User: The target is a DUF5615 domain-containing protein from Chloroflexota, with this sequence: MRLLIDEMWPRFVAQALRERGHDVVSVAERHDLRTRPDAVILAAAVAEGRVVVTENAKDFRPMAQAELRAGRPYPACIFTDDQTWLRTRSGARAGGRLVTALDALLTSGEDVEGELWLSPID

The starting binder is a nanobody: EVQLVESGGGLVQAGGSLRLSCVASGIISDSNPLAWYRQPPGNERDWVATIYGGIIAYADSVKGRFTVSRDNAKNTLYLQMNSLEPEDTATYYCWDYLREIWGQGTLVTVSS

Predicted complex (target, then binder):
């Protein structure tokens, strides 16, 4: 499974996962995707055979569900719910927990078809 | 080998309208994300609009003035440009996300 991580997560997350042998890129590393609307990010992910990882389910989920209702394939997404993925004491998002959870998911060899709500691994 | 050919560019007065076409020599479908970009003289290529299935997005500078659409039976992507401004002067390109190919471009010049 190949991933595209939303720019709301730090770019070191994709780098750490690549160091573990996974095919993962960040929107923050992509000049062609930085600051683009979520629709463009989703379109690029589909074209590249990547699954989007994002906290922004409110914007991505309606687009994906509309495609399914129209009889088109559901563009796969992995969601990191804000209530499950709490910020650190400094207010920064804890990217290290995301690396751990995504590494476990990618190592499992399972594909995501549709949506997956990712849980942290402690 | 699939090719993209843009047409419909030209010279137009500010406030005018143009409709651009991008014809693909191969089959395109709703699962085929497509986009319009533009390159103003002396500048880098800028994103204008993207269409993927029923999902459509526009750059802020063109929202409300430009409309992207597609006709899959004709393998054609359209850009309807209304209320044109001199700042819209650029070479307009279509982009196929799946095949990673550009068209050759069509020049739009908007005079004040």
């Amino acid at each position: 499974m190949r991933l595209l991580i939303d720019e709301m997560w730090p770019r070191f997350v994709a780098q750490a996962l690549r160091e573990r042998g996974h095919d993962v890129v960040s929107v923050a590393e992509r000049h062609d995707l930085r600051t683009r609307p979520d629709a463009v990010i989703l379109a690029a992910a589909v074209a590249e055979g990547r699954v989007v990882v994002t906290e922004n389910a409110k914007d991505f989920r309606p687009m994906a569900q509309a495609e399914l209702r129209a009889g088109r394939p559901y563009p796969a997404c992995i969601f990191t719910d804000d209530q499950t993925w709490l910020r650190t004491r400094s207010g920064a998002r804890a990217g290290g927990r995301l690396v751990t959870a995504l590494d476990a998911l990618l190592t499992s060899g399972e594909d995501v078809e549709g949506e997956l709500w990712l849980s942290p691994i402690d | 080998e699939v090719q993209l050919v843009e047409s419909g560019g030209g010279l137009v007065q500010a406030g005018g309208s143009l409709r651009l076409s991008c014809v693909a020599s191969g089959i395109i479908s709703d699962s085929n994300p497509l986009a319009w970009y533009r390159q103003p003289p002396g500048n880098e290529r800028d994103w204008v609009a993207t269409i993927y299935g029923g999902i459509i997005a526009y750059a802020d500078s063109v929202k409300g003035r430009f409309t992207v659409s597609r006709d899959n039976a004709k393998n054609t992507l359209y850009l309807q440009m209304n209320s044109l401004e001199p700042e819209d002067t650029a070479t307009y390109y279509c982009w196929d996300y799946l095949r990673e190919i550009w068209g050759q471009g069509t020049l739009v010049t908007v005079s004040s």

What site does it sit on?

Model: The site is a largely helical, hydrophobic patch built from target Ala39, Val40, Leu42, Ala43, Ala44, Val46, Ala47 and Met63, along with Pro37 and the charged Arg36, Glu67 and Arg72. The nanobody meets it with all three CDR loops and framework Trp47. Numbering is sequential along each chain and follows no antibody scheme. All structures and outcomes here come from computation, not experiment.

User: What does Ser31Arg do in the binder's CDR1?

Model: It ranks worse than the starting design. Ser31 has no consistent contact with the target, and the arginine variant cannot be placed reliably. Added positive charge may be unwelcome near target Arg72, but that is an inference.

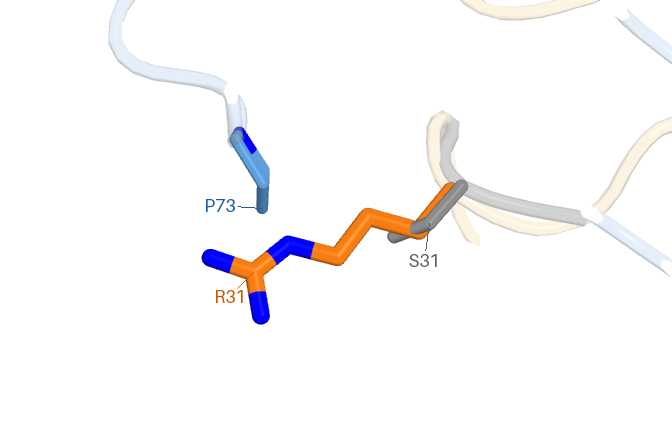
Ser31Arg is shown with target Pro73, with the old side chain gray, the new one orange and the target blue. Throughout, dashed lines are the polar contacts of just the one model drawn; some don't hold up in repeat predictions, and the text doesn't count them.

User: And Gly54Tyr, in CDR2?

Model: This variant comes out behind the start in the prediction. Gly54 hydrogen-bonds through its backbone to target Glu67, whereas with tyrosine the binding geometry is uncertain. A large ring may be hard to fit where the loop runs so close to the target.

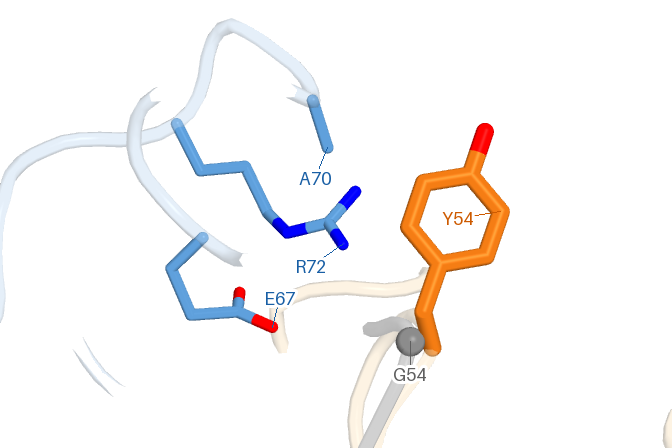
Gly54Tyr is shown with target Glu67, Ala70 and Arg72.

User: What about Thr50Trp?

Model: It is predicted to destabilize the complex relative to the start. Thr50, in CDR2, only grazes target Val40 and Ala43, and no dependable arrangement emerges with tryptophan. Any room there is probably too small for such a bulky, rigid side chain.

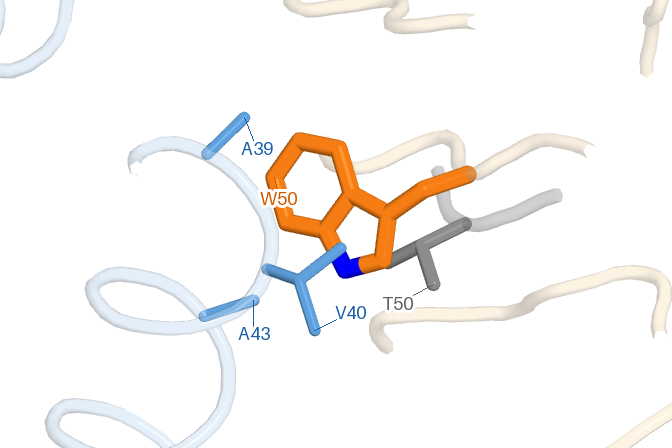
Thr50Trp appears with target Ala39, Val40 and Ala43.

User: How does Gly54Lys fare?

Model: It ranks worse than the start. Lysine could in principle pair with target Glu67, the partner of the glycine backbone, but the prediction settles on no clear placement. Its length, or repulsion from target Arg72, may outweigh that attraction.

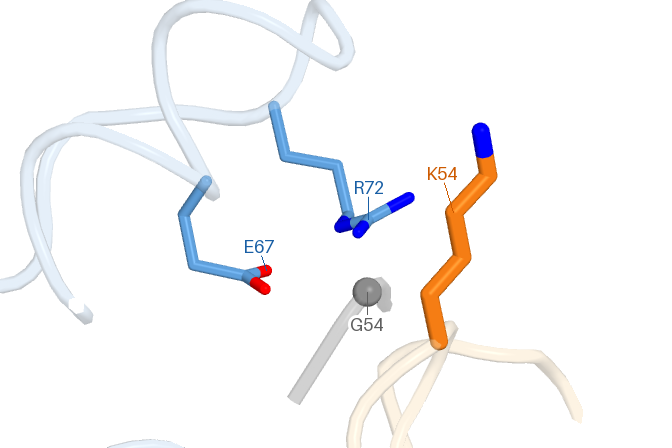
Gly54Lys is drawn with target Glu67 and Arg72.

User: What happens with Tyr52Lys?

Model: The variant comes out behind in the prediction, so the starting design remains the current lead. Tyr52, in CDR2, rests against target Ala43 and Val46, while the lysine's contacts cannot be assigned with confidence. Burying a charge against those nonpolar residues is likely to be costly.

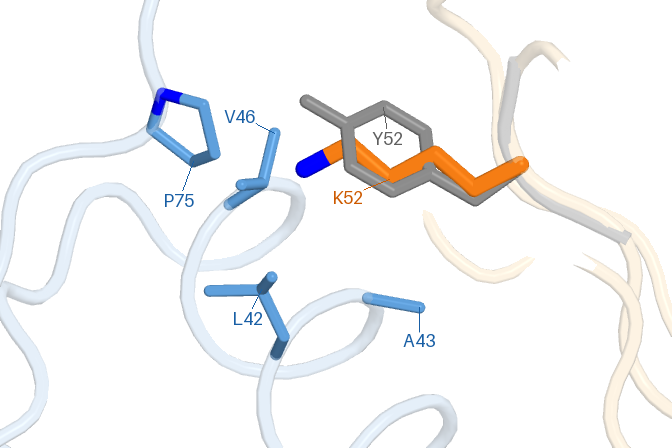
Tyr52Lys is overlaid on the earlier design's pose, with target Leu42, Ala43, Val46 and Pro75.

User: What about Ser31Ile and Gly54Ser together?

Model: The pair ranks better, and this variant becomes the current lead. Ile31 lies against target Arg72, where serine had no steady partner, and arginine's hydrocarbon stretch can suit a nonpolar neighbor. Ser54 keeps the backbone hydrogen bond to target Glu67 and adds another, as a small hydroxyl side chain can. Either swap or both could be responsible, since neither is tested alone.

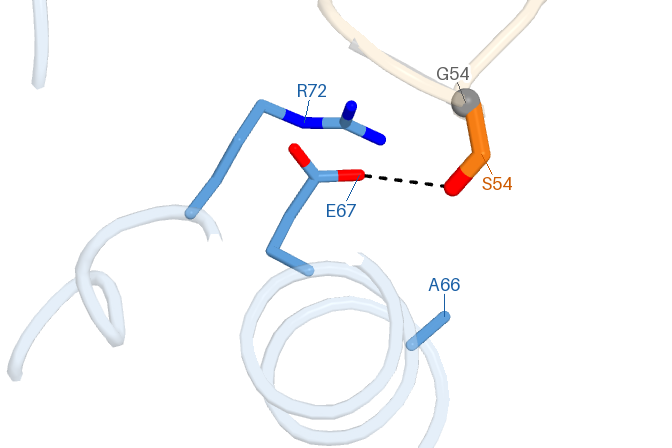
Gly54Ser is shown with target Ala66, Glu67 and Arg72.

User: With those carried forward, what does Pro33Ala do?

Model: It is predicted to destabilize the complex greatly. In the current lead, Pro33 of CDR1 sits against target Ala43, and with alanine the binder has no well-defined position. The proline ring may both supply a close fit and hold the loop in shape.

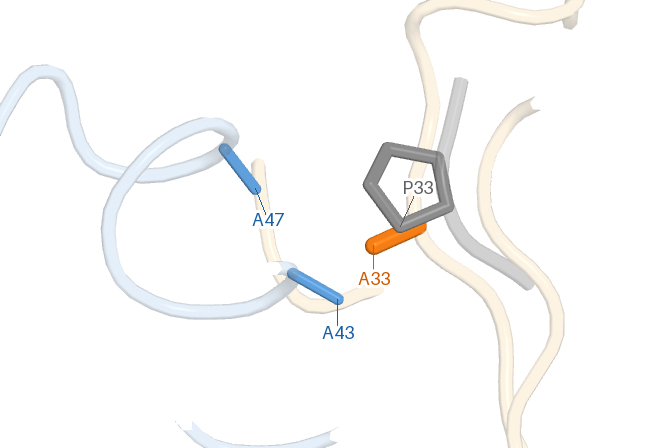
Pro33Ala appears with target Ala43 and Ala47.

User: And Tyr52Met?

Model: It comes out far ahead in the prediction and joins the current lead. Tyr52 touches target Ala43, Val46 and Glu67 in the preceding lead. Methionine keeps Ala43 and Val46, leaves Glu67 and reaches Leu42, suggesting that a flexible nonpolar chain fits this hydrophobic surface better than a rigid ring. The gain comes even though binder Tyr97 loses contact with target Ala44.

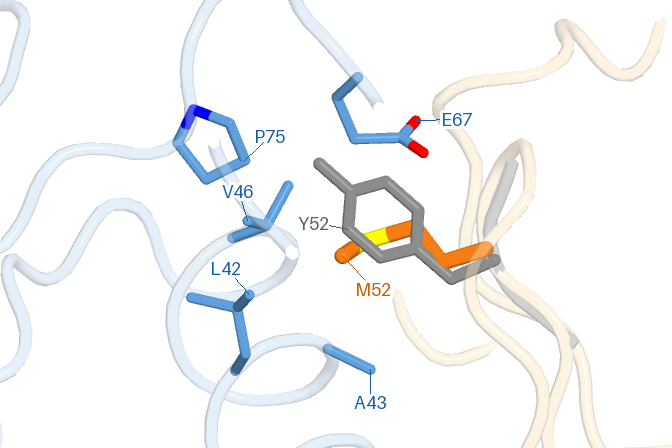
Tyr52Met is drawn with target Leu42, Ala43, Val46, Glu67 and Pro75.

User: How does Ala57Met compare?

Model: It ranks far worse than the current lead. Ala57, in CDR2, nestles against target Pro37, and the methionine variant yields no trustworthy bound structure. A methyl group already reaches the target here, so a longer chain may push the surfaces apart.

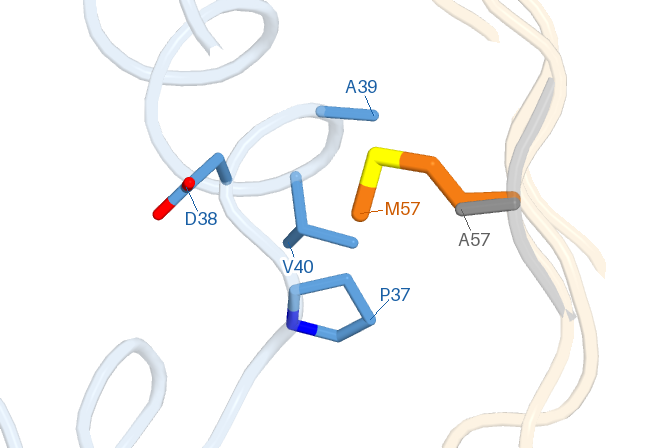
Ala57Met is overlaid on the earlier design's pose, with target Pro37, Asp38, Ala39 and Val40.

User: What does Ile55Leu do?

Model: This swap comes out far behind in the prediction. Ile55, in CDR2, spans target Ala39, Met63 and Glu67, but leucine retains only Met63. The two side chains match in size and are similarly hydrophobic, so the position of the branch probably matters.

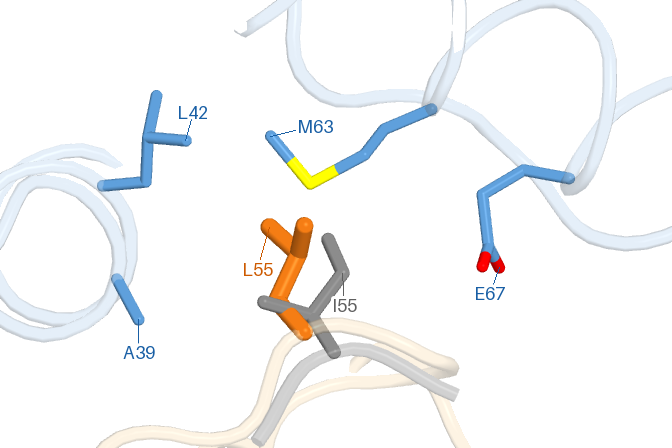
Ile55Leu is shown with target Ala39, Leu42, Met63 and Glu67.

User: What about Asp30Glu, in CDR1?

Model: It is predicted to stabilize the complex, and it is carried forward with Ile31, Met52 and Ser54. Both acids lie against target Arg72 and form a salt bridge with it. Elsewhere, binder Tyr97 regains target Ala44. Glutamate's extra reach may let the charges pair more comfortably, though the unchanged contacts at position 30 do not themselves explain the gain.

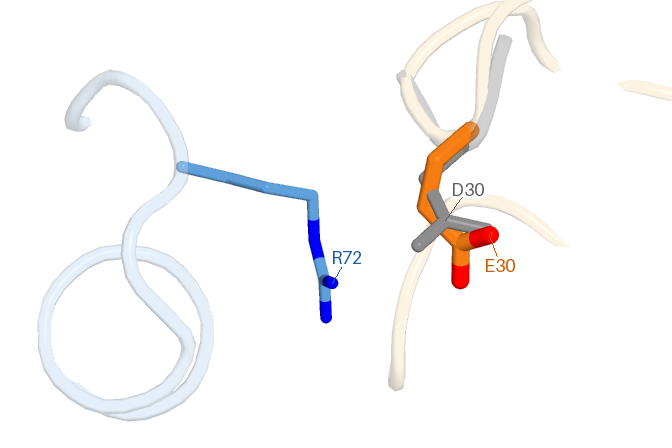
Asp30Glu appears with target Arg72.

User: And Thr50Met?

Model: It ranks about the same, so the current lead keeps threonine. Where Thr50 just brushes target Val40 and Ala43, methionine makes fuller contact with both and with Ala39. The extra contact brings no predicted benefit, perhaps because ordering a flexible chain offsets it.

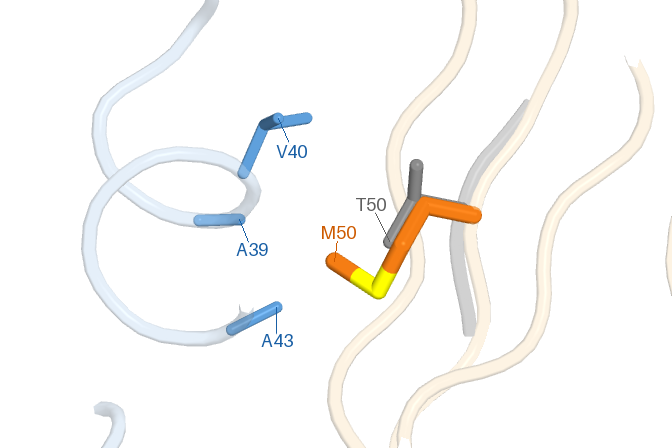
Thr50Met is drawn with target Ala39, Val40 and Ala43.

User: What happens with Glu30Ser?

Model: It comes out behind the current lead in the prediction. Serine loses the salt bridge to target Arg72 and scarcely reaches that residue. Binder Ile31 picks up target Pro73, while binder Tyr97 loses Ala44. The result suggests that a negative charge facing Arg72 is worth keeping.

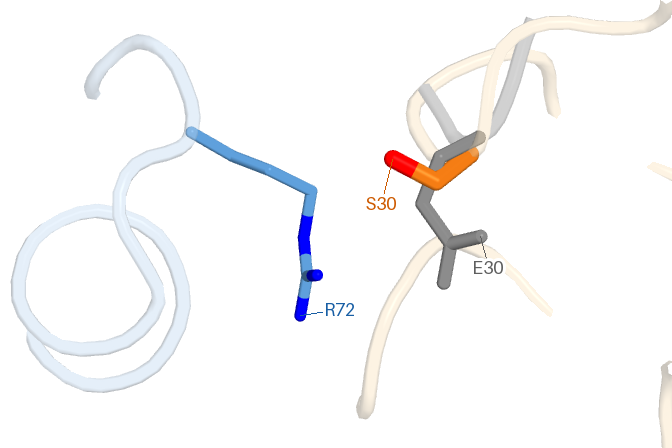
Glu30Ser is shown with target Arg72.

User: How does Met52Val fare?

Model: Valine is predicted to destabilize the complex severely. Met52 covers target Leu42, Ala43 and Val46, whereas the valine variant has no convincing placement. Valine is nonpolar too, but it is short and branches near the backbone, so it probably cannot reach across the same surface.

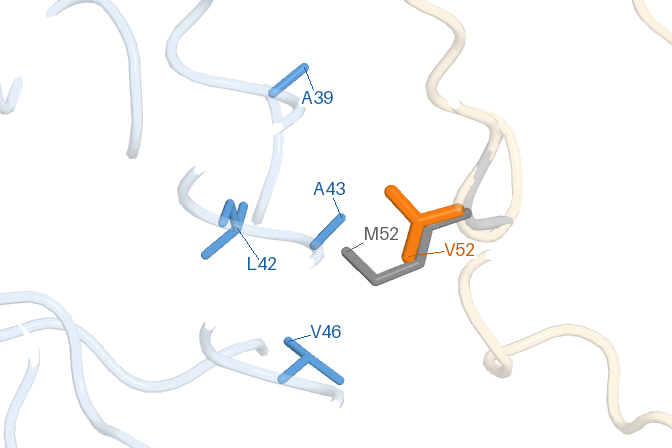
Met52Val is overlaid on the earlier design's pose, with target Ala39, Leu42, Ala43 and Val46.

User: What about Tyr97Phe, in CDR3?

Model: It ranks far worse than the current lead. Tyr97 leans on target Ala44, and phenylalanine touches both Ala43 and Ala44, so the contacts do not explain the drop. The only chemical difference is the hydroxyl, which seems to matter although no partner for it is identified on the target.

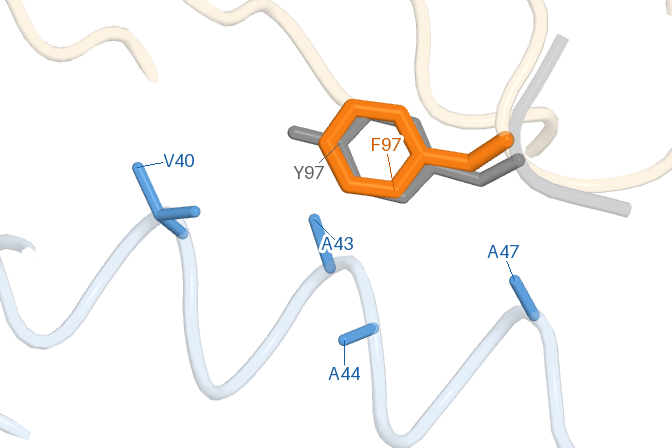
Tyr97Phe appears with target Val40, Ala43, Ala44 and Ala47.

User: And Ile55Lys?

Model: The variant falls far behind in the prediction. Isoleucine's fit against target Ala39, Met63 and Glu67 gives way to an unresolved binding arrangement. Although Glu67 offers an opposite charge, the other neighbors are nonpolar, and lysine presumably lacks the shape to fit among them.

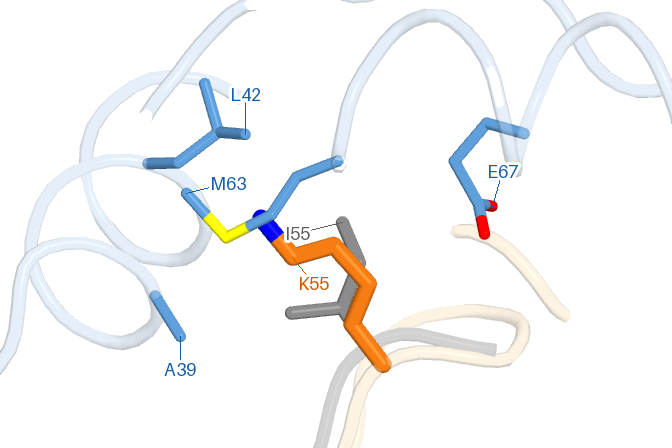
Ile55Lys is overlaid on the earlier design's pose, with target Ala39, Leu42, Met63 and Glu67.

User: What do Pro33Tyr and Ile55Leu do together?

Model: They rank far worse. In the current lead, Pro33 meets target Ala43 and Ala47, and Ile55 meets target Ala39, Met63 and Glu67. Neither replacement can be positioned reliably. Ile55Leu alone ranks far worse in an earlier lead, so the effect of the tyrosine cannot be separated out.

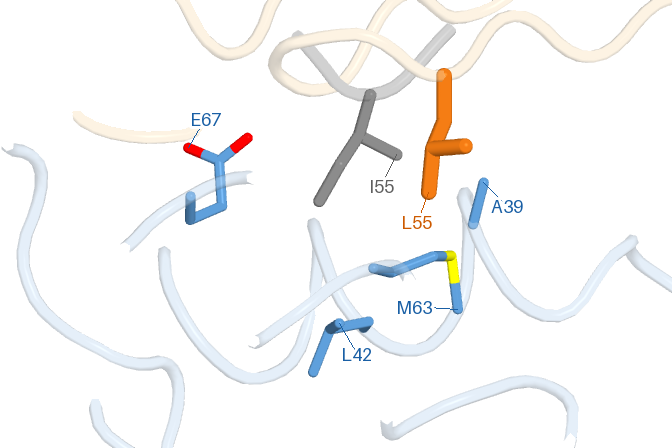
Ile55Leu is drawn with target Ala39, Leu42, Met63 and Glu67.

User: What does Ile55Gly do?

Model: It is predicted to destabilize the complex greatly, and the current lead stands. Glycine has no side chain to offer target Ala39, Met63 and Glu67, and the binder's position becomes uncertain. Lost packing and a floppier loop are both plausible causes.

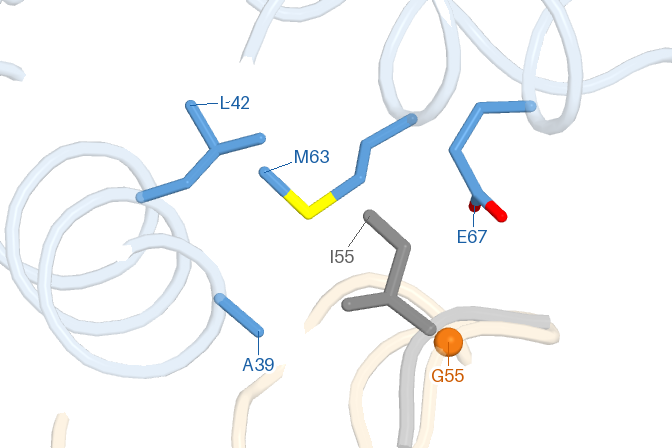
Ile55Gly is overlaid on the earlier design's pose, with target Ala39, Leu42, Met63 and Glu67.

User: Which design is best overall?

Model: The one carrying Asp30Glu, Ser31Ile, Tyr52Met and Gly54Ser ranks best, and far better than the start. Its interface is predicted with moderate confidence, and whether it really binds is unknown. Its sequence is: EVQLVESGGGLVQAGGSLRLSCVASGIISEINPLAWYRQPPGNERDWVATIMGSIIAYADSVKGRFTVSRDNAKNTLYLQMNSLEPEDTATYYCWDYLREIWGQGTLVTVSS

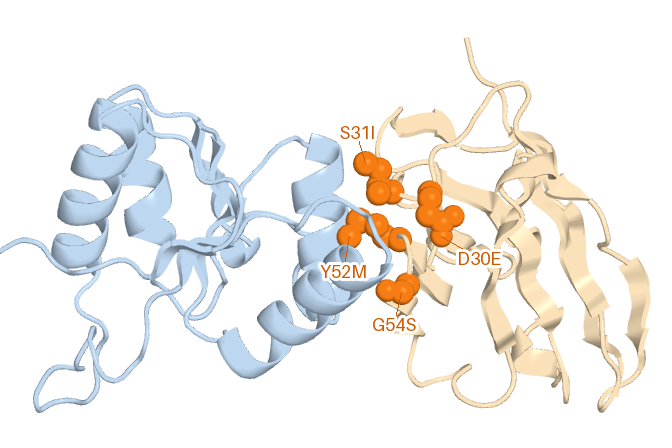
The whole final complex is shown with the target pale blue, the binder pale orange and the side chains that differ from the start as orange spheres.

User: What does this target want from a binder?

Model: The predictions favor closely fitted nonpolar side chains over the target's alanine-rich helical face. Binder position 52 does best with long, flexible methionine against target Leu42, Ala43 and Val46. Position 55 favors isoleucine against target Ala39, Met63 and Glu67, with even leucine far behind. Binder Pro33, Ala57 and Tyr97 each outrank the replacements tried. Binder Trp47, on target Arg36, Pro37 and Val40, and binder Leu98, on target Ala47, complete the modelled interface, though neither is varied.

At the charged edge, the predictions favor an acid at binder position 30, preferably glutamate, facing target Arg72. They also favor the combination of Ile31 against that arginine and a small, hydrogen-bonding Ser54 at target Glu67.

They disfavor arginine at binder position 31, lysine at 52, 54 or 55, and added bulk in the form of Trp50, Tyr54 or Met57. They also disfavor trimming 33, 52 or 55 to a short side chain, or removing the hydroxyl of Tyr97. Extra contact alone does not ensure a better prediction, and each side chain appears to need a shape that matches its part of the site.